The target is an SMI1/KNR4 family protein from bacteria: MKLLNAKELYDTFEYPESFQKVVELNLIDYDLWYLMSNEQVLTRIEGLKNRYPNRKLIPFARRDDSDDIACFEIGKADKVEIIHDFTGVGYEQRKEFETFWDWFKSAIDEMVEYNE

The starting antibody Fv, numbered sequentially along each chain: VH: DVQLQESGPSLVKPSQTLSLTCSVTGDSITDRMWSWIRKFPGNRLEYMGFVTRSGKIHYNPSLKSRISITRDTSKNQYYLDLNSVTTEDTATYYCANGGPLYWGQGTLVTVSA VL: DIVLTQSPATLSVTPGNSVSLSCRASQSVDDDLHWYQQKSHESPRLLIKYAYVLMSGIPSRFSGSGSGTDFTLSINSVETEDFGMYFCQQTKSLPVTFGGGTKLEIK

Co-folded model of the target and the binder:
């Protein structure tokens, strides 16, 4: 899959190199988490802007079994934030990962545990 | 502004198949997880099964030999079939989306000779 | 199967007072525990997901806490519209299971 360019998201956004590596290796579907298509990203960004107007979130992955999404945020490098979408303003973020790799390892761990 | 509506018979005879339809409006059925849940007399809730966005299906093991969940994306509907019902299957049946769940109105199904 | 035990079974409260409802899991569910309200003749309504995340449109007098095996739903200054049944649900392990419920009633 090809990544969107900055014009379609936010002017100052660049995808982390770690995320680009995962996309390059075609590591897309982790059973529970999976990477969003460009169409899904564009649609969800529009909704996130409406629901959480004070944030500049870039969704990149979603759960197969809930409305939760994993996002980058402008100004926060490769930190990953778990957004419980469709919640009240101020309650949408429950969890975060300091780096994309931290989130990725957690996603793979969940996949393994789910299939035990 | 997703809306779910259960439809089907309110009375089913023992040994027959209980068949219900959930009609979804306001969202595409492939964009969310979809579940069937039932509430027995006495307020006990049982999660019957679900289909994921990608079409993976998971059934409660207690129902696995009798239950089928399917969907029709062209009609934006998903279905419950519960085979070989007994009076113990009398319950209010709910369709639901998300995980955690947003619920439909529910439909009471009575299993009686 | 993971058993969720809710207590008390019935809780009588005068409007304006605060209450806490308990849900205990037979094994750790991490924070994959959710709270629902069901009023007479209505469908269940999701209040709190993942132990403490308040759903959009739910009054701020509702809050959730806990992790692992012990969880609490708190209602600060109960209003007459809050009476009804409250259920917890775990989604950590299949099959998904629900607690037996707590009835919140006026007294």
């Amino acid at each position: 899959m090809k990544l969107l360019n900055a014009k379609e998201l936010y002017d100052t956004f660049e995808y982390p190199e770690s995320f680009q590596k995962v996309v390059e290796l075609n590591l897309i579907d982790y059973d529970l988490w999976y990477l969003m298509s460009n169409e899904q990203v564009l649609t969800r960004i529009e909704g996130l802007k409406n629901r959480y107007p004070n944030r500049k979130l870039i969704p990149f992955a979603r759960r197969d079994d809930s409305d939760d999404i994993a996002c980058f945020e402008i100004g926060k490098a490769d930190k990953v934030e778990i957004i419980h979408d469709f919640t009240g303003v101020g309650y949408e973020q429950r969890k975060e990962f300091e780096t994309f790799w931290d989130w990725f390892k957690s996603a793979i761990d969940e996949m393994v545990e789910y299939n035990e | 502004d997703v809306q779910l509506q259960e439809s089907g018979p309110s009375l089913v005879k023992p040994s027959q198949t209980l068949s219900l339809t959930c009609s979804v409006t306001g969202d595409s059925i492939t964009d969310r997880m979809w579940s069937w849940i039932r509430k027995f007399p006495g307020n006990r809730l049982e999660y019957m099964g679900f289909v994921t966005r990608s079409g993976k299906i998971h059934y409660n093991p207690s129902l696995k030999s009798r239950i089928s969940i399917t969907r029709d994306t062209s009609k934006n509907q998903y279905y419950l079939d519960l085979n070989s019902v007994t009076t113990e299957d009398t319950a209010t049946y709910y369709c639901a989306n998300g995980g955690p769940l947003y619920w439909g109105q529910g439909t009471l199904v009575t299993v009686s000779a | 199967d993971i058993v969720l035990t809710q207590s008390p079974a019935t809780l009588s409260v005068t409007p304006g007072n605060s209450v806490s409802l308990s849900c205990r899991a037979s094994q750790s569910v991490d924070d994959d525990l959710h709270w629902y309200q069901q009023k007479s003749h209505e469908s269940p309504r999701l209040l709190i997901k993942y132990a403490y995340v308040l759903m959009s449109g739910i009054p701020s007098r509702f809050s959730g806490s806990g992790s692992g095996t012990d969880f609490t739903l708190s209602i600060n200054s109960v209003e007459t519209e809050d009476f009804g049944m409250y259920f917890c649900q775990q989604t950590k392990s299949l099959p998904v299971t629900f607690g037996g419920g707590t009835k919140l009633e006026i007294k």

All structures and binding effects here are computed, not measured, and may be mistaken.

## VH and VL as they start, with VL Y50A

What happens when VL Tyr50, in CDR-L2, shrinks to alanine?

Prediction: The calculation has no clear preference, so the starting design remains the template. That design cannot be placed reliably on the target, leaving no old contacts to compare. Ala50 rests against target Arg94 and hydrogen-bonds to it through the backbone.

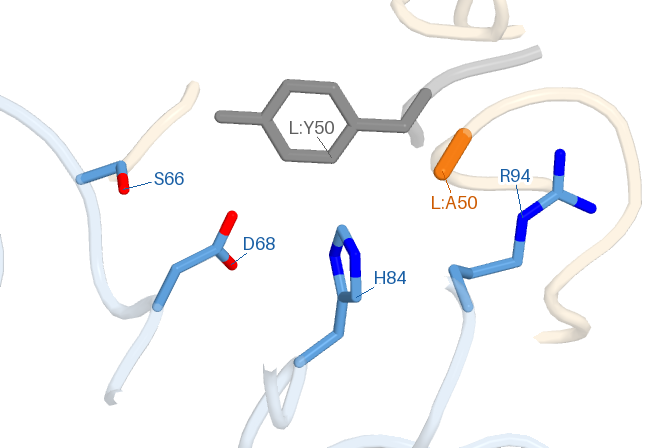
VL Y50A, with the old side chain gray, the new one orange, and target Ser66, Asp68, His84 and Arg94 blue. In every panel, a dashed line is a polar contact in that particular model; only those that persist from model to model count as bonds in the text.

## VL Y50N

How does asparagine fare at the same position?

Prediction: This mutant is favored and becomes the template. Asn50 lies against target His84. Since alanine brings no gain, removing the ring seems insufficient, and asparagine's size or polarity may matter.

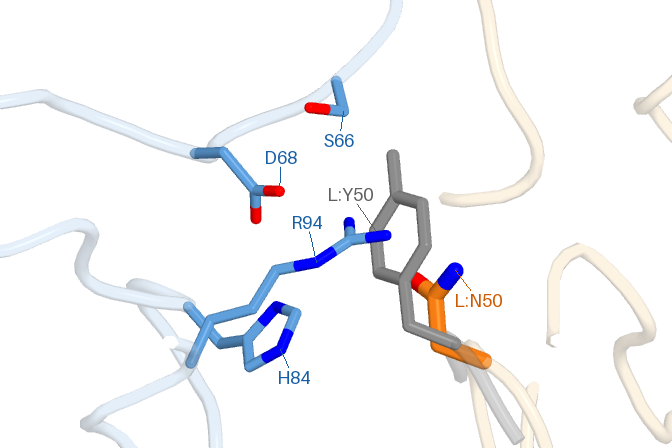
VL Y50N beside target Ser66, Asp68, His84 and Arg94.

## VL Y52D

What if aspartate replaces VL Tyr52 in CDR-L2?

Prediction: The swap is neutral, and the template stays. Either residue only grazes target Tyr91. VH Leu101 and VL Met55 gain contact with target Phe86, without evident benefit.

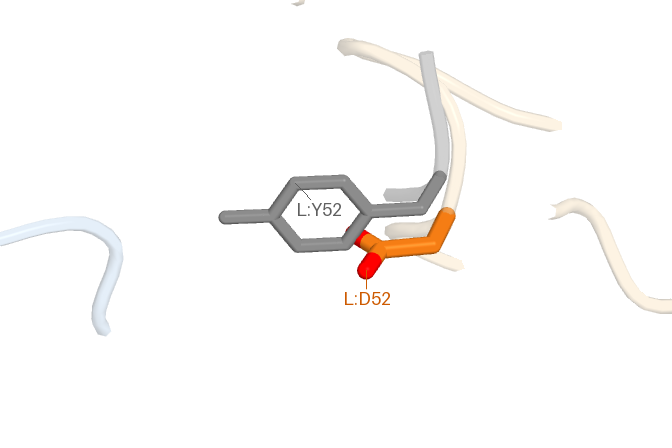
VL Y52D, with no target residue near enough to draw.

## VL V53A

What comes of trimming neighboring VL Val53 to alanine?

Prediction: The calculation strongly favors the swap, and it is carried forward. Valine contacts target His84, Thr87 and Tyr91. Alanine keeps only His84, while VL Met55 settles against target Phe86. A smaller side chain may let the loop seat better, though the Met55 contact also appears with neutral Y52D and is unlikely to explain the gain alone.

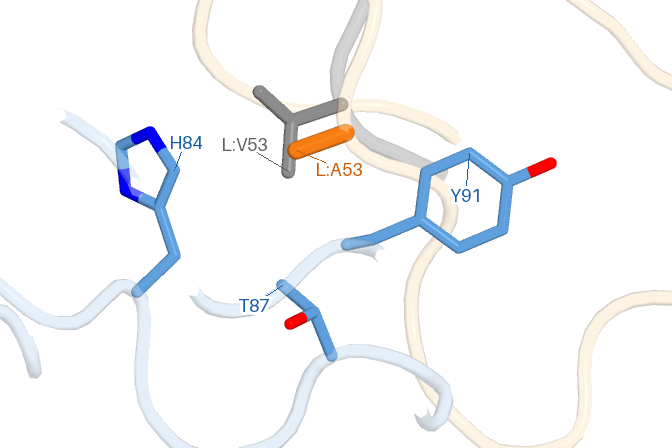
VL V53A among target His84, Thr87 and Tyr91.

## VL Y52F

Does it matter if VL Tyr52 loses its hydroxyl and becomes phenylalanine?

Prediction: The mutant comes out level with the template and is set aside. Both rings merely brush target Tyr91, suggesting that the hydroxyl has little to do in this template.

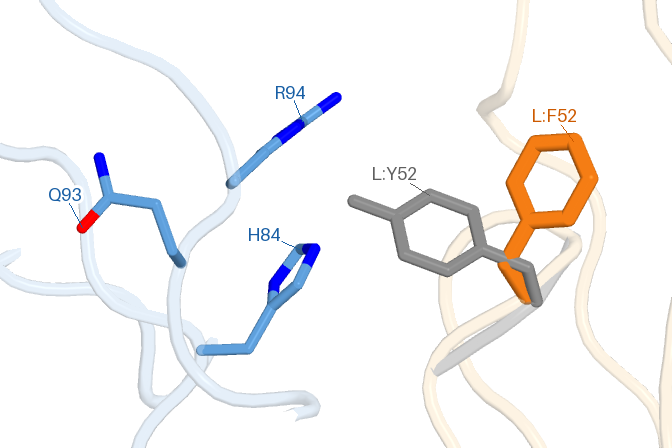
VL Y52F near target His84, Gln93 and Arg94.

## VH T52L

What does leucine do in place of VH Thr52, in CDR-H2?

Prediction: It is neither favored nor disfavored, so threonine stays. Faint contacts with target Asp64 and Tyr114 become closer packing, but covering a carboxylate with hydrocarbon may offer little.

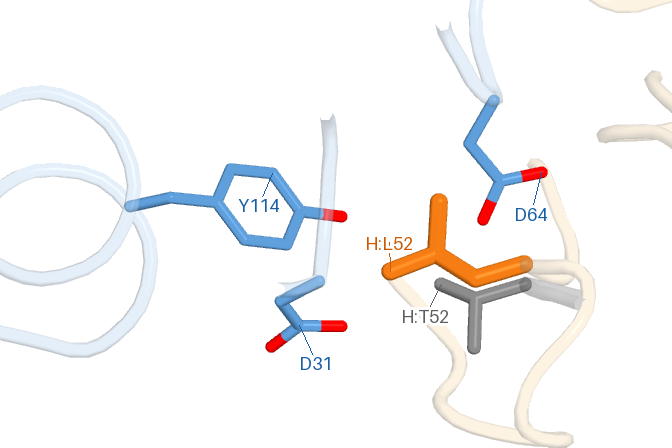
VH T52L with target Asp31, Asp64 and Tyr114.

## VH T52H

And how does histidine fare there?

Prediction: The calculation is indifferent, and the template is unchanged. Where threonine hardly reaches the target, histidine hydrogen-bonds to target Asp64 and the backbone of target Asp31, and leans on that Asp31 and Tyr114. VH Arg53 also gains contact with Asp64. The contacts do not explain the lack of benefit.

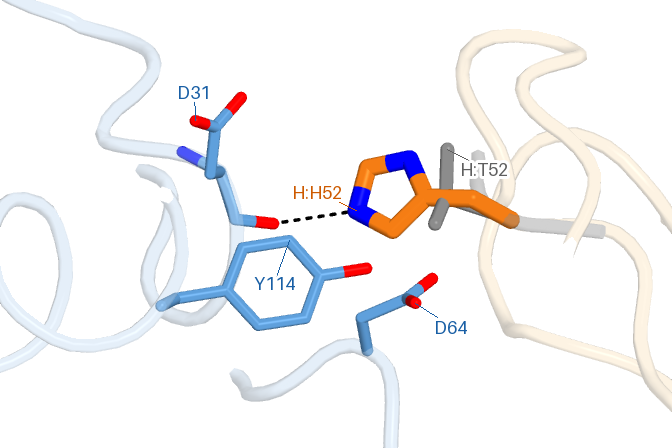
VH T52H with target Asp31, Asp64 and Tyr114.

## VL L54Y

What follows from exchanging VL Leu54, in CDR-L2, for tyrosine?

Prediction: The swap is disfavored and dropped. Both residues share a backbone hydrogen bond with target Gly88 and sit against target Tyr91, so the contacts leave the loss unexplained.

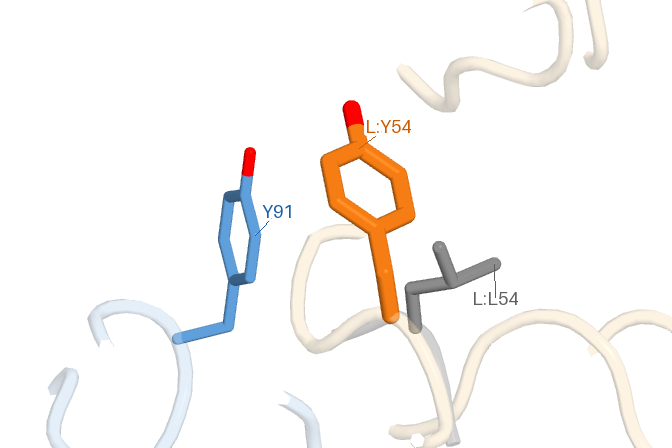
VL L54Y next to target Tyr91.

## VL D31S

How does serine compare with VL Asp31 in CDR-L1?

Prediction: The calculation disfavors serine, so aspartate stays. Asp31 forms a salt bridge with target Arg94, whereas the short, uncharged serine finds no lasting partner. Losing that charge pair probably accounts for the result.

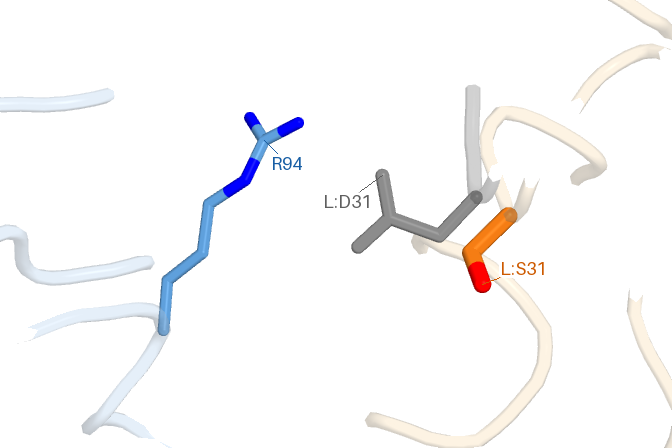
VL D31S near target Arg94.

## VH R32K

What happens if VH Arg32, in CDR-H1, becomes lysine?

Prediction: This mutant is disfavored and discarded. Arginine forms a salt bridge with target Asp67, despite the like charge of target Arg62 nearby. Lysine only skims target Arg62, Asp64 and Asp67. Charge alone appears insufficient without arginine's reach and forked hydrogen-bonding tip.

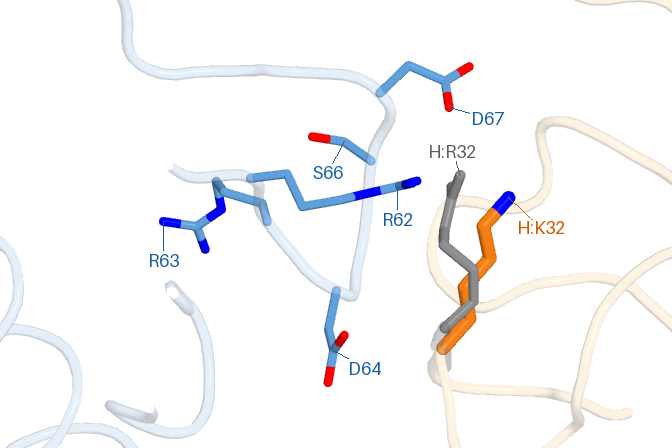
VH R32K with target Arg62, Arg63, Asp64, Ser66 and Asp67.

## VL S56D

What is the effect of aspartate in place of VL Ser56, in CDR-L2?

Prediction: There is no appreciable change, and serine remains. The backbone hydrogen bond with target Phe86 persists, and aspartate adds contact with target Thr87. This position may work mainly through its backbone.

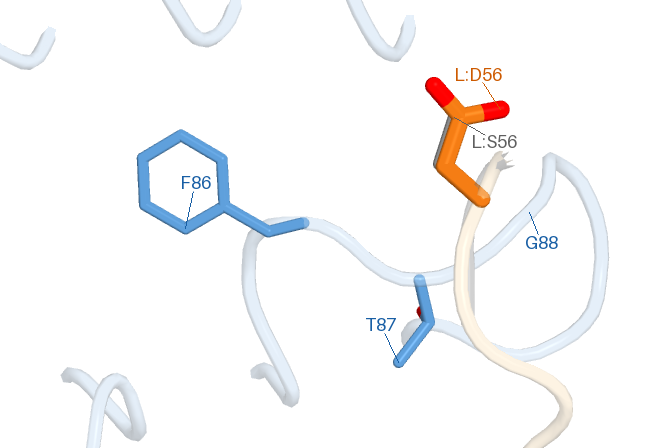
VL S56D alongside target Phe86, Thr87 and Gly88.

## VL L94K

What if VL Leu94, in CDR-L3, gives way to lysine?

Prediction: Lysine is favored by the calculation and joins the template. Leucine scarcely meets target Tyr114, while lysine lies against it and hydrogen-bonds to its backbone. A long chain with a polar tip plausibly suits both roles. A new hydrogen bond from the VH Met33 backbone to target Asp64 may also contribute.

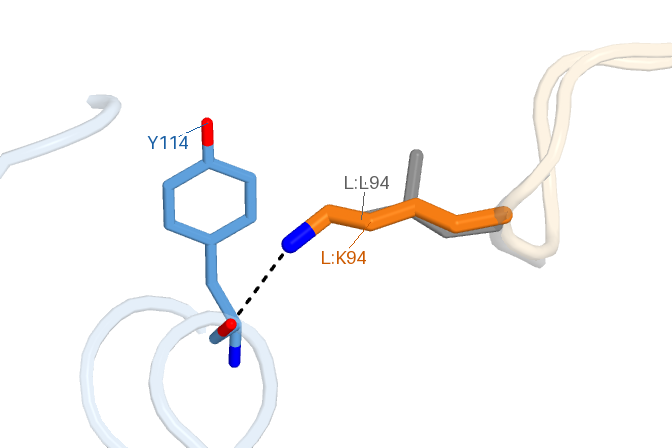
VL L94K beside target Tyr114.

## VL D32Y

How does the design respond to tyrosine in place of VL Asp32, in CDR-L1?

Prediction: The calculation favors this mutant, making it the template. A salt bridge with target Arg94 is traded for hydrogen bonds to target Arg63 and Glu110, plus packing against Arg63. VL Tyr52 now presses on target His84 and hydrogen-bonds to it and to the Arg94 backbone.

Meanwhile, VH Asp27 loses its salt bridge with target Arg62, and VH Asp31 and Lys56 lose hydrogen bonds to target Gln40 and Asn115, respectively. The VL gains apparently outweigh these losses.

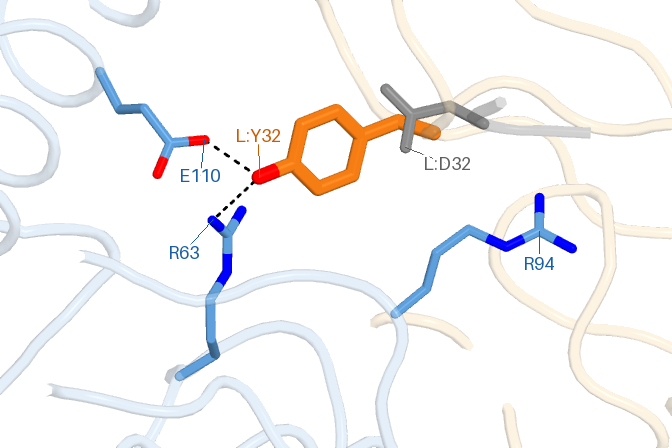
VL D32Y among target Arg63, Arg94 and Glu110.

## VH G99P

What does proline do in place of VH Gly99, in CDR-H3?

Prediction: It is strongly disfavored, and glycine stays. Glycine's backbone hydrogen bond with target Asp65 gives way to simple contact with target Ser66. VH Asp31 and Met33 also lose backbone bonds to target Tyr34 and Asp64, respectively. Proline is rigid and lacks an amide hydrogen, which probably disrupts this backbone pairing.

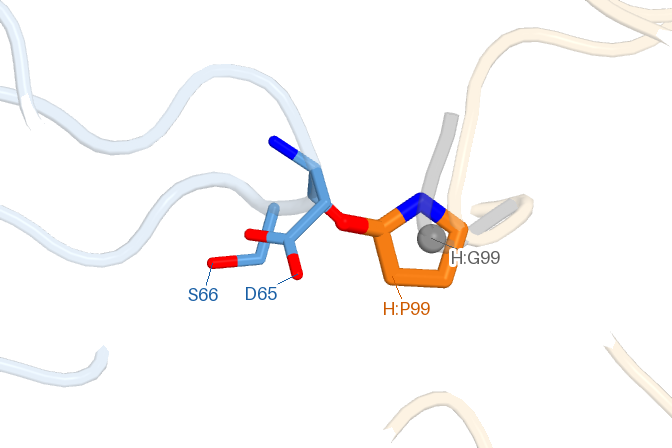
VH G99P beside target Asp65 and Ser66.

## VH R32F

How does phenylalanine compare with VH Arg32?

Prediction: The calculation heavily disfavors it, leaving the template as it is. The close approach of like charges at target Arg62 disappears, but so does the salt bridge with target Asp67, which the ring only grazes. VH Met33 also loses its hydrogen bonds and packing with target Asp64. As with lysine, the missing bridge is a likely cause.

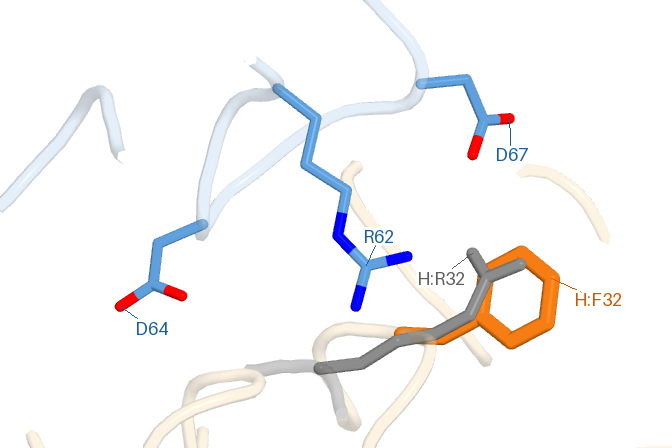
VH R32F with target Arg62, Asp64 and Asp67.

## VH D31A

What happens when VH Asp31, in CDR-H1, is cut back to alanine?

Prediction: The result is roughly a tie, and the swap is not kept. A backbone hydrogen bond to target Tyr34 is replaced by glancing contacts with target Tyr34 and Arg62, so that bond seems dispensable.

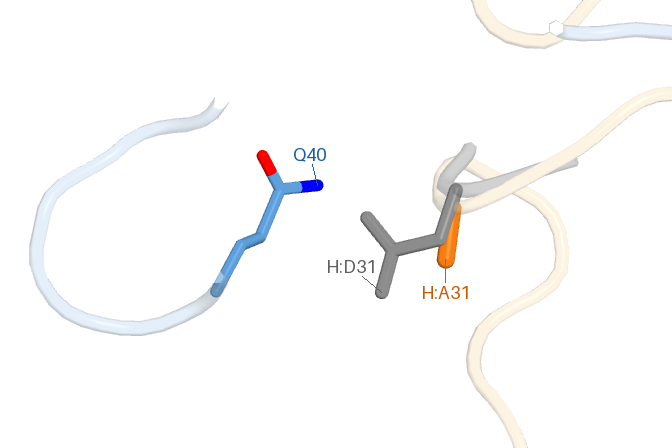
VH D31A near target Gln40.

## VH R53Y

What if tyrosine replaces VH Arg53 in CDR-H2?

Prediction: The mutant is disfavored by a wide margin, so arginine stays. Arg53 forms a salt bridge with target Asp29 and rests on target Tyr34 and Asp64. Tyrosine loses the bridge but keeps the Tyr34 contact and backbone bonding to Asp64. It also meets target Arg62 and hydrogen-bonds to target Asp67.

VH Thr52 and Ser54 gain hydrogen bonds to Asp64, while VH Asp31 and Met33 lose backbone bonds to Tyr34 and Asp64, respectively. The new contacts seem unable to repay the lost bridge and the disturbance to CDR-H1.

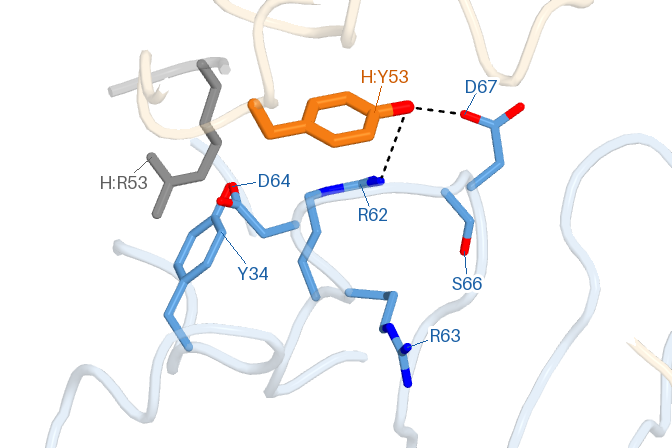
VH R53Y, with the old binder laid onto the new pose, beside target Tyr34, Arg62, Arg63, Asp64, Ser66 and Asp67.

## The resulting design

The best design carries VL D32Y, Y50N, V53A and L94K. It is strongly favored over the start, and its interface is predicted with confidence.

Its sequence: VH: DVQLQESGPSLVKPSQTLSLTCSVTGDSITDRMWSWIRKFPGNRLEYMGFVTRSGKIHYNPSLKSRISITRDTSKNQYYLDLNSVTTEDTATYYCANGGPLYWGQGTLVTVSA VL: DIVLTQSPATLSVTPGNSVSLSCRASQSVDDYLHWYQQKSHESPRLLIKNAYALMSGIPSRFSGSGSGTDFTLSINSVETEDFGMYFCQQTKSKPVTFGGGTKLEIK

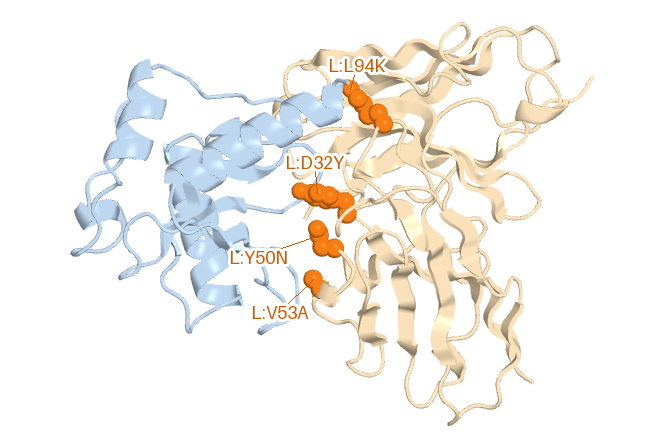
The whole final complex, with the target pale blue, the binder pale orange, and side chains that differ from the start as orange spheres.

## What does this target want from a binder?

On VH, the predictions favor arginines at 32 and 53, paired with target Asp67 and Asp29, respectively. They also favor keeping the backbones of VH Met33 and Gly99 bonded to target Asp64 and Asp65.

On VL, they favor asparagine at 50 and a small alanine at 53, both against target His84. Nearby, VL Leu54 and Ser56 pair backbones with target Gly88 and Phe86, Met55 covers Phe86, and Tyr52 engages target His84, Tyr91 and Arg94. Tyrosine is preferred at VL 32, facing target Arg63 and Glu110, and lysine at VL 94, against target Tyr114, although its hydrogen bond is absent from the final model. VL Lys49 and Lys92 form modelled salt bridges with target Asp68 and Glu113, but no swap tests them.

The predictions argue against lysine or phenylalanine at VH 32, tyrosine at VH 53 or VL 54, and proline at VH 99. Serine at VL 31 is also disfavored where tested, though the aspartate's salt bridge does not persist in the final model. Overall, they favor preserving the VH arginine bridges and backbone pairing while refining the fit of VL, and extra contacts alone do not assure a gain.